# A helical minibinder on a T9SS type A sorting domain

The binder covered a largely hydrophobic face of a T9SS type A sorting domain-containing protein from Calditrichota, a surface formed by several strands and their adjoining loops. All structures and all effects on binding described here were predicted by a model, and none was tested in an assay.

Target sequence: MTGVGWAAQNQIFSAADHSLPALQQNQPNPFKYSTRIEYQLPGTNQVILKIYNILGQEIKTLVNEIQNEGIYTVEWDGTDWQGSEVAGGIYFCRLHTGDLVQTRRIILLK

Starting binder, 63 residues: MTKEERKVFEKGKKLIEEEIEKAKSELMREFLEMFLESVIEVPEEQIKIYKKFLEDFIKKVEN

The two are predicted to dock like this:
């Protein structure tokens, strides 16, 4: 136990509870200019992270690549695939990796 | 909630429910159900923001 204290063991137990990919709520939310989207990968896999509107129409692909185990942060600035600003509203950030899909609501303020 | 806000919320919720029944994909249905849940559980400080979201949704669906 190289320098591991009482708090480090608590962190290890918490990390062991999250062996699956974990998409976090974006911050800030609501947002006006940009928001940060964080997710965690427990191993190497294809990662597809997309923004959709409430009708299921794709707005933008933020990630589409193979990524190793780790924690990733991606920003969205409220623009579509052409770089045009989208209207204020509710959007959905959807992480697809392996057989797992996770979705978070994002609130854009104008 | 004002009378105007209540009318928008009531109309919006009904239209979201109708769009859920008409949804042709599981993705669209999932997102509409999440939208509806947000509208039902809207905190007081977000009522004005959600009113705008609902007005935009109503316009999009009816056009």
């Amino acid at each position: 136990m190289t320098g591991v204290g009482w708090a480090a063991q608590n962190q290890i137990f918490s990390a062991a509870d999250h062996s699956l990919p974990a998409l976090q709520q974006n911050q800030p939310n609501p947002f006006k200019y940009s928001t940060r989207i964080e997710y965690q990968l427990p191993g190497t896999n294809q990662v597809i992270l997309k923004i959709y509107n409430i009708l299921g129409q794709e707005i933008k692909t933020l990630v589409n690549e193979i990524q190793n185990e780790g924690i990733y942060t991606v920003e969205w600035d409220g623009t579509d695939w052409q770089g045009s600003e989208v209207a204020g509203g509710i959007y959905f950030c959807r992480l697809h990796t392996g057989d797992l899909v996770q979705t978070r609501r994002i609130i854009l303020l104008k | 909630m004002t009378k105007e806000e209540r009318k928008v919320f009531e109309k919006g919720k009904k239209l979201i429910e109708e769009e859920i029944e008409k949804a042709k994909s599981e993705l669209m249905r999932e997102f509409l159900e999440m939208f509806l849940e947000s509208v039902i559980e809207v905190p007081e400080e977000q009522i004005k923001i959600y009113k705008k979201f609902l007005e935009d949704f109503i316009k999009k669906v009816e056009n």

In the starting complex, binder helix 2 lay across target strand residues Y52, F92, R94, T103 and R105 and the I54–G56 loop. Helix 3 covered target G89, I90, I107 and L109 and also reached I54. A script chose the replacements, and each mutant was built from and compared with the best design so far, called the working design.

## Helix 2 and the I54–G56 loop

F31Y/K60Y gave a predicted gain. Binder Y31 kept the phenylalanine's contacts with target Y52, I54, G56, F92 and T103, but not R94. In helix 3, K60 had only grazed target L55, whereas Y60 packed against it, as suits a ring beside an aliphatic side chain. Binder L27 also reached target G56, while E30 lost its salt bridge to target R94 and its hydrogen bond to T103. The new L55 packing may have helped, although neither replacement was tested alone. This mutant became the working design.

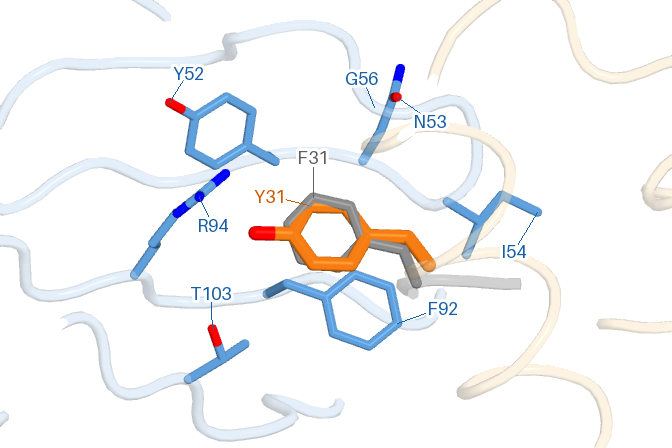
F31Y is shown near target Y52, I54, F92 and R94, with the old side chain gray, the new one orange and target residues blue. Dashes in these pictures mark polar contacts in a single prediction; some don't hold up in repeat predictions, and the text doesn't count them.

M28D/Y31K/L32Y scored far below the working design, and no reliable binding pose emerged. Binder M28 had rested on target L55, Y31 had occupied the patch around I54 and F92, and L32 had brushed the loop. Introducing charges at two hydrophobic contacts was probably costly, since burying a charge strips away its water.

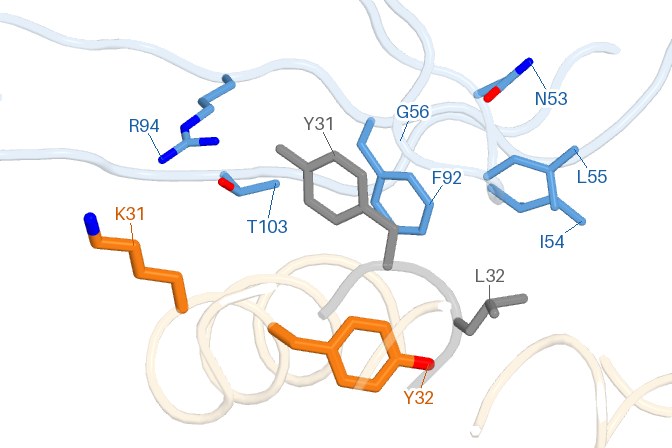
Y31K and L32Y are overlaid on the earlier design's pose near target I54, L55 and F92.

A large predicted loss also followed Y31Q/M34I/F57S, which could not be placed with confidence. Polar side chains replaced the binder rings at 31 and 57, both of which had touched target I54, and a branched residue replaced the flexible M34 over target F92, T103 and R105. The lost aromatic surface was a plausible cause.

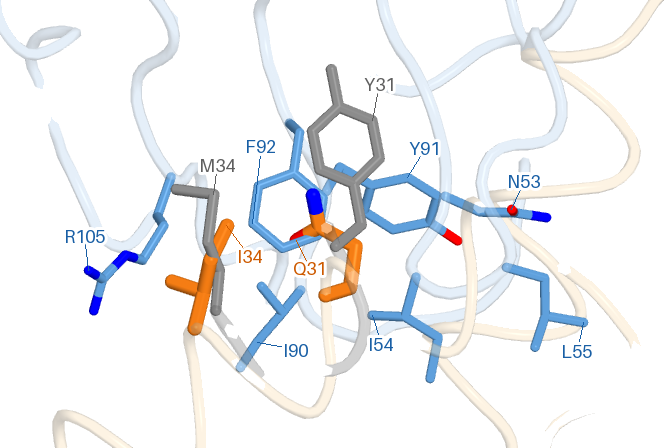
Y31Q and M34I are superposed on the earlier pose beside target I54, F92 and R105.

## Both helices across the strands

Y31F/Y50L strongly underperformed in silico. Binder F31 regained target R94, and E30 recovered its salt bridge and hydrogen bond. However, L50 touched only target I90, where the tyrosine had also reached I107. Binder F53 lost I107 as well, and L27 lost target G56. The restored polar contacts may not have offset the thinner packing of helix 3.

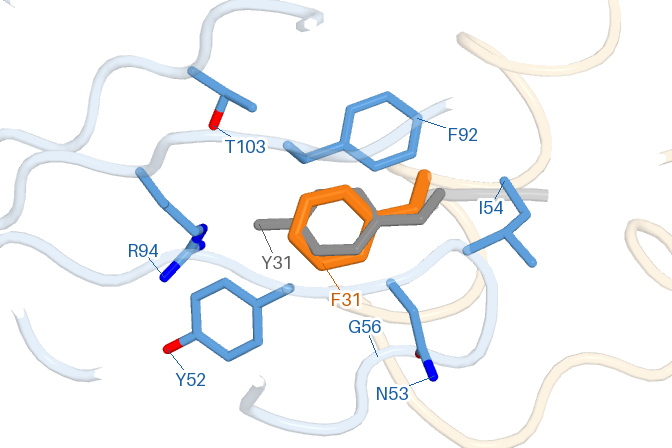
Y31F is shown among target Y52, I54, F92, R94 and T103.

L27Y/Y50F was predicted to impair binding severely and left the pose uncertain. Binder L27 had fitted against target Y52 and G56, where a tyrosine may have been too bulky. Y50F removed only a hydroxyl from the ring lying on target I90 and I107, but its share of the loss could not be separated.

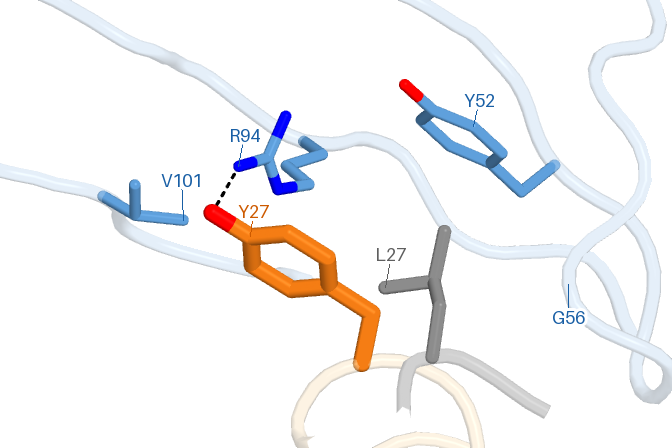
L27Y is shown near target Y52, G56 and R94.

With F53I/F57Y, the design again scored far below the working design and lacked a dependable pose. Binder F53 had spread over target G88, G89, I90 and I107, and F57 had contacted I54. A branched side chain may have fitted the glycine-rich stretch poorly, or the added hydroxyl may have been awkward beside the isoleucine.

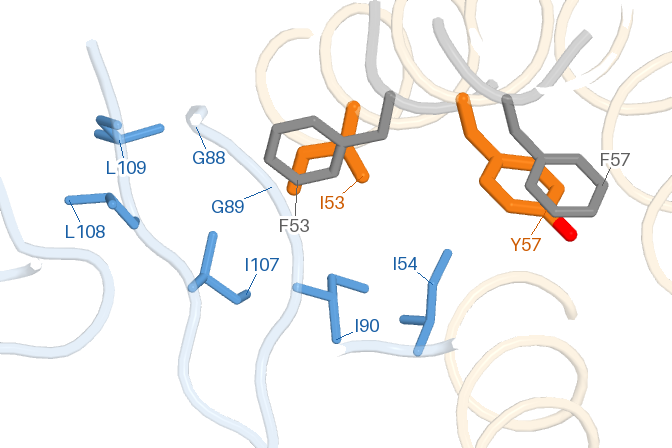
F53I and F57Y are shown with target I54, G88, G89, I90 and I107.

Y31F/M34H produced a large predicted loss. Binder F31 exchanged target T103 for R94, and the E30 salt bridge returned. H34 still lay on target F92 and T103 but lacked the methionine's contact with R105. Binder S38 now packed against that arginine without hydrogen bonding to it, and L27 left target G56. A rigid, polar imidazole seemed a poor substitute for methionine here.

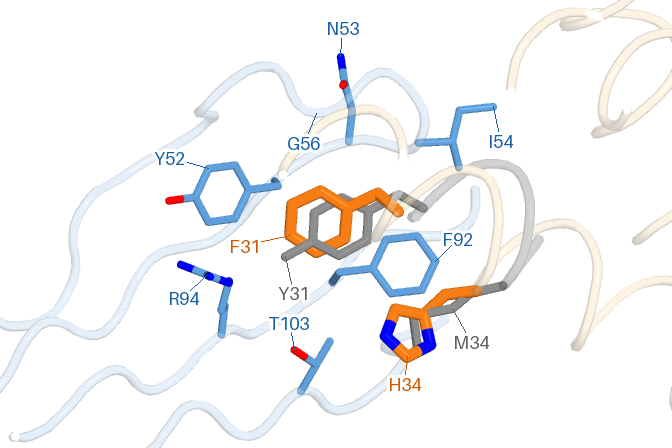
Y31F and M34H are shown near target I54, F92, R94 and T103.

The conservative set L27I/M34L/F35I underperformed by a wide margin, with no trustworthy pose. The original binder residues had met target Y52 and G56 (L27), F92, T103 and R105 (M34), and I54 and I90 (F35). All three positions stayed hydrophobic, suggesting that shape mattered too, or that two added β-branched residues weakened helix 2.

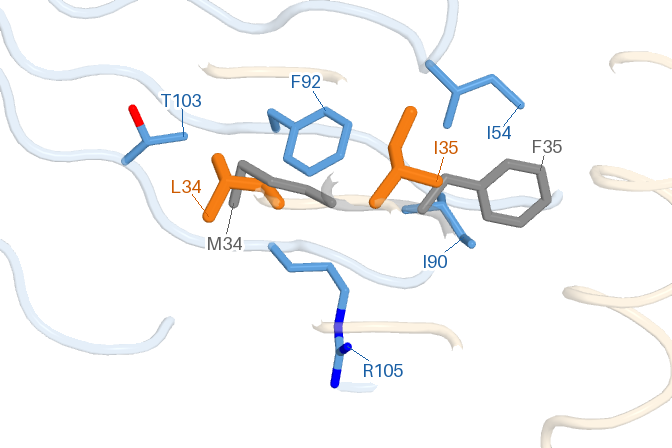
M34L and F35I are shown against target I54, I90, F92 and T103.

## The R105 edge and neighbouring patches

For M34L/E37R/F53L, the prediction was a steep loss and an unresolved pose. Leucine had less reach than either binder M34, over target F92 and T103, or F53, over target G88–I90 and I107. Binder E37 had made only marginal contact with target R105, but reversing its charge could have introduced repulsion.

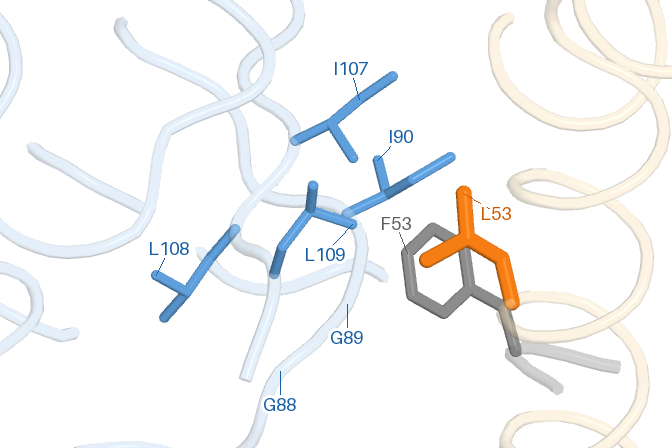
F53L is shown beside target G88, G89, I90 and I107.

E37T/S38W was predicted to impair binding heavily, and the complex could not be modelled confidently. The small binder S38 had hydrogen bonded to target R105. Tryptophan removed that hydroxyl and may have crowded the site, while E37T took away a negative charge near the same arginine.

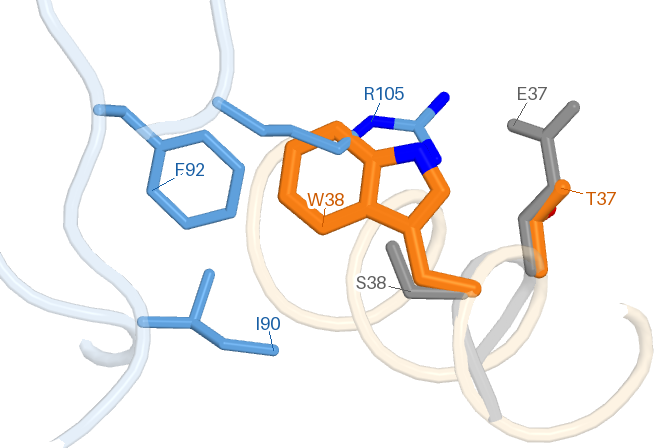
S38W and E37T are laid onto the earlier pose near target I90, F92 and R105.

Y31F/F53R scored far below the working design and yielded no credible pose. The first replacement restored the starting ring on the target's I54–F92 patch. The second put a long, charged side chain where binder F53 had covered target G88–I90 and I107, making it the likelier source of the loss.

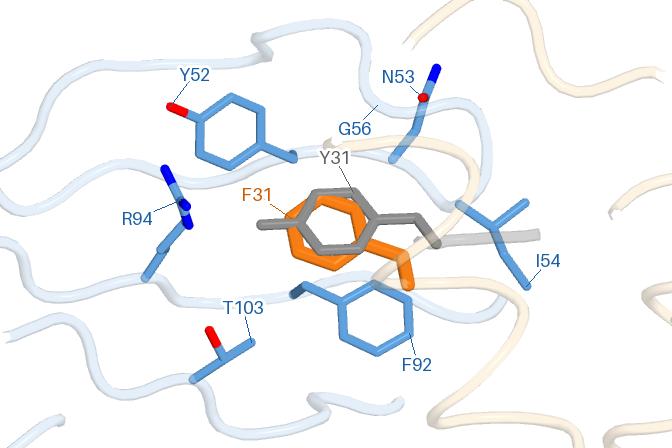
Y31F is shown with target Y52, I54, G56 and F92.

A large predicted loss, again without a settled pose, came with L27H/M28S/L32W. Binder L27 and M28 had provided nonpolar packing on target Y52, G56 and L55, which histidine and serine were unlikely to reproduce. The tryptophan added bulk where binder L32 had scarcely reached target I54 and L55.

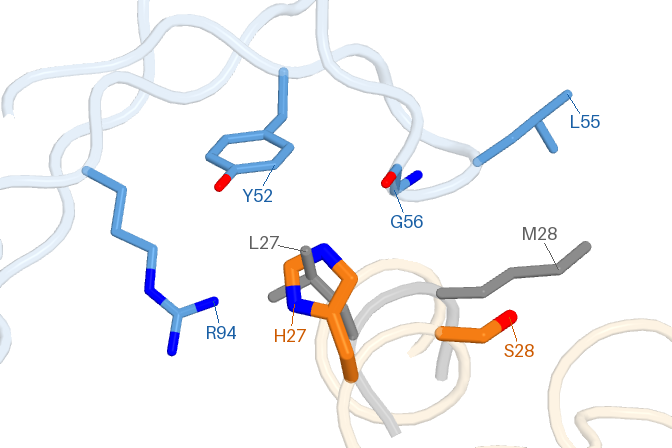
L27H and M28S are overlaid on the earlier pose with target Y52, L55 and G56.

Y31I/S38W underperformed greatly in silico, and its placement was uncertain. Isoleucine lacked the broad ring that binder Y31 had set among target Y52, I54 and F92, and tryptophan again displaced the serine bonded to target R105. Either change could have been responsible.

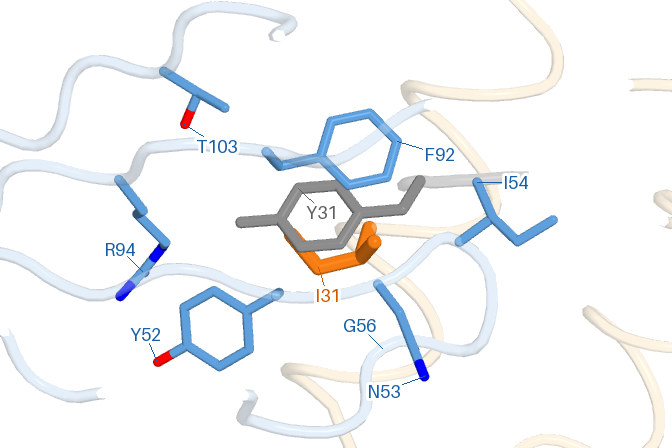
Y31I is shown among target Y52, I54, F92 and T103.

## Helix 3, the G88–I90 segment and the flanking contacts

E19Q/F53Q was predicted to improve binding. Binder position 19, in helix 1, had no persistent target contact before or after. Q53 gave up the phenylalanine's packing on target G88, I90 and I107, but stayed on G89 and formed a hydrogen bond to the I90 backbone. Binder F57 also gained target L55. A neutral amide able to pair with the backbone offered a plausible reason why glutamine differed from isoleucine, leucine and arginine, although an indirect effect of E19Q remained possible. Both replacements entered the working design.

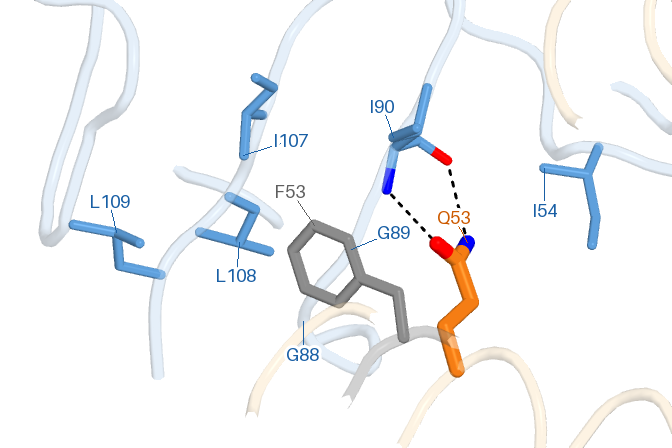
F53Q is shown beside target G88, G89, I90 and I107.

A23T/Y31F/Q46L outperformed the working design in silico. Binder position 23, in a loop, stayed out of steady contact. F31 kept target Y52, I54, G56 and F92 but released T103, which again hydrogen bonded to binder E30. Whereas binder Q46 had only skimmed target P30 and I107, L46 packed on I107, and binder L32 and Q53 both gained target I54. Since Y31F had also appeared in three losing mutants, the new leucine–isoleucine contact was an attractive, though unisolated, explanation. All three replacements were carried forward.

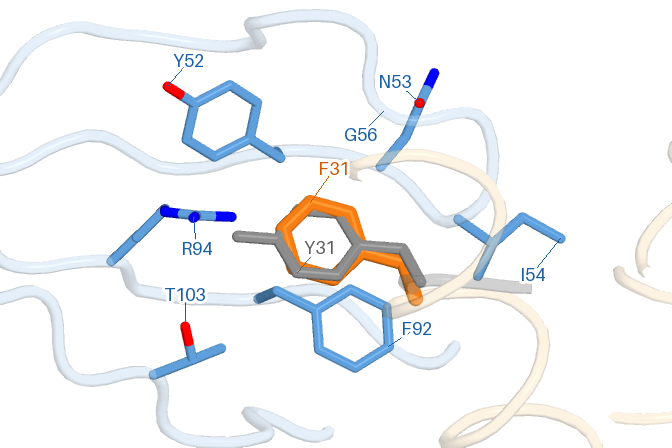
Y31F is shown near target Y52, I54, G56, F92 and T103.

L27F/F31Y/F57I scored far below this new working design, with no firm pose. Tyrosine at binder position 31 had been accommodated before, which cast more suspicion on the other changes. Phenylalanine added bulk where binder L27 had met target Y52, G56 and R94, and isoleucine removed the F57 ring from target I54 and L55.

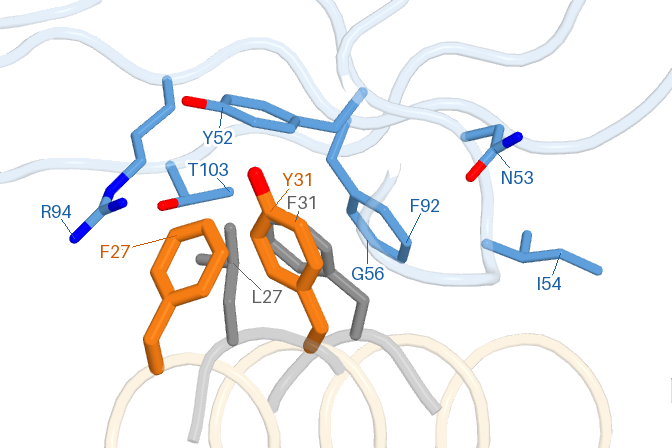
F31Y and L27F are shown with target Y52, I54, G56 and R94.

Q53R/F57E brought a large predicted loss and could not be positioned reliably. Arginine replaced the binder amide that had bonded to the target I90 backbone, and glutamate replaced the ring on target I54 and L55. Both charges were probably hard to accommodate on this nonpolar surface.

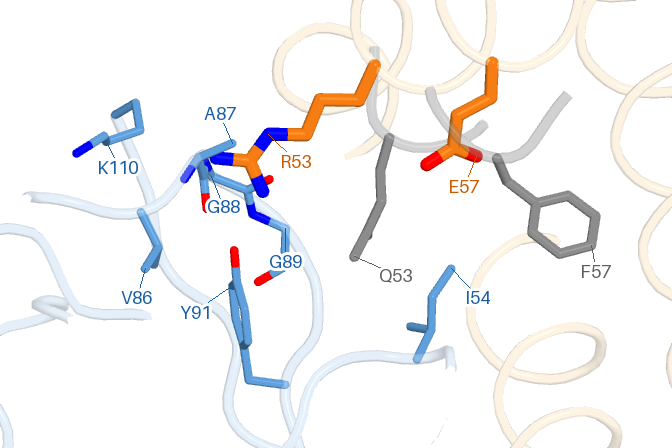
Q53R and F57E are superposed on the earlier pose near target I54, G88 and G89.

F31I/M34W/I49Q was predicted to impair binding substantially. Binder I31 retained target Y52, I54 and F92 but lost G56. W34 packed on target F92 and R105, without the methionine's T103 contact or backbone hydrogen bond to R105. Q49 stayed on target G88 and traded L109 packing for hydrogen bonds to the L108 and K110 backbone. Binder M28 gained target G56, but L27 lost it and L32 lost I54. The added hydrogen bonds apparently did not compensate for the disturbed packing of helix 2.

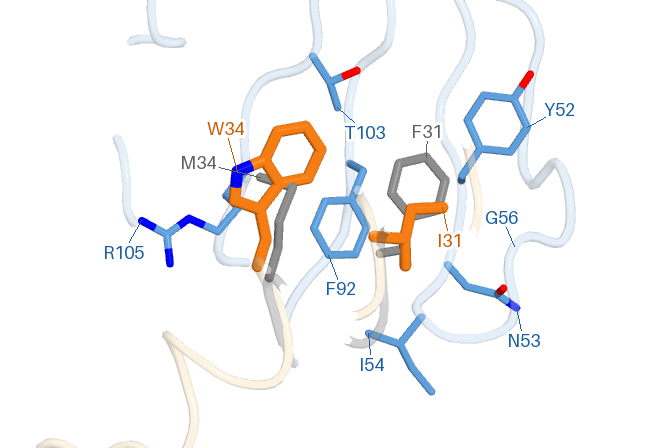
F31I and M34W are shown against target Y52, I54, F92, T103 and R105.

S38F/L46Y/Y60F markedly underperformed in silico. Binder F38 replaced the hydrogen bond to target R105 with packing on I90, R105 and I107. Y46 lay on target P30 and L109 instead of I107, F60 kept target L55, and M34 gained target R104. Meanwhile, binder F31 and L32 both lost target I54, and L27 lost G56. The larger side chains may have levered helix 2 away from that loop.

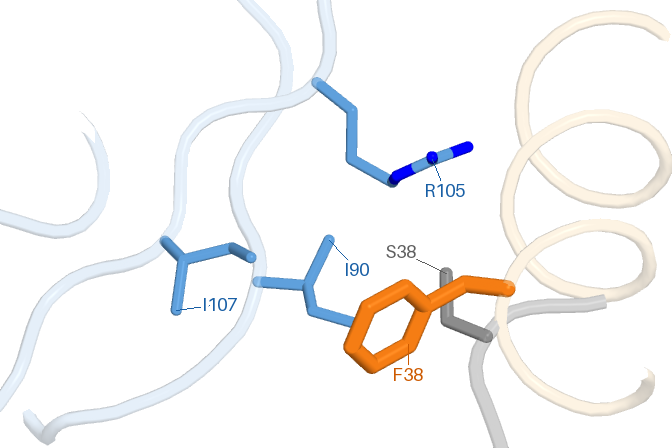
S38F is shown beside target I90, R105 and I107.

## The complete interface

The best design overall was the one obtained with A23T/Y31F/Q46L. It differed from the start by E19Q/A23T/Q46L/F53Q/K60Y, position 31 having returned to phenylalanine. It scored far above the start in silico, and its interface was predicted with confidence.

Final binder: MTKEERKVFEKGKKLIEEQIEKTKSELMREFLEMFLESVIEVPEELIKIYKKQLEDFIKYVEN

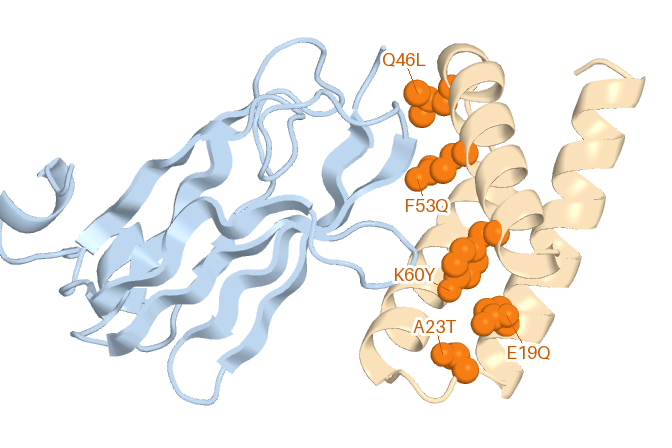
The whole final complex is shown with the target pale blue, the binder pale orange and side chains that differ from the start as orange spheres.

Because every mutant combined replacements, preferences at single positions remained inferences. On binder helix 2, the predictions favored phenylalanine or tyrosine at 31, over target Y52, I54, G56 and F92, and a flexible methionine at 34, over F92 and T103. Nonpolar L27, M28, L32 and F35 completed the cover of the target loop and neighbouring strands. At the edge, a small serine at 38 paired with target R105, and E30 paired with R94 and T103, although the E30 contacts alone did not track the outcome.

On binder helix 3, the predictions favored leucine at 46 against target I107, isoleucine at 49 against G88 and L109, and tyrosine at 50 against I90. They also favored a neutral glutamine at 53 to bond with the target I90 backbone, with F57 and Y60 covering the target's I54 and L55.

The predictions argued against charges at binder positions 28, 31, 53 and 57, rings at 27 and 38, nonaromatic residues at 31 and 57, and every substitute tried for M34. Overall, they favored closely fitted hydrophobic packing on the target's I54–G56 loop and adjacent strands, with new contacts added only where that packing was preserved.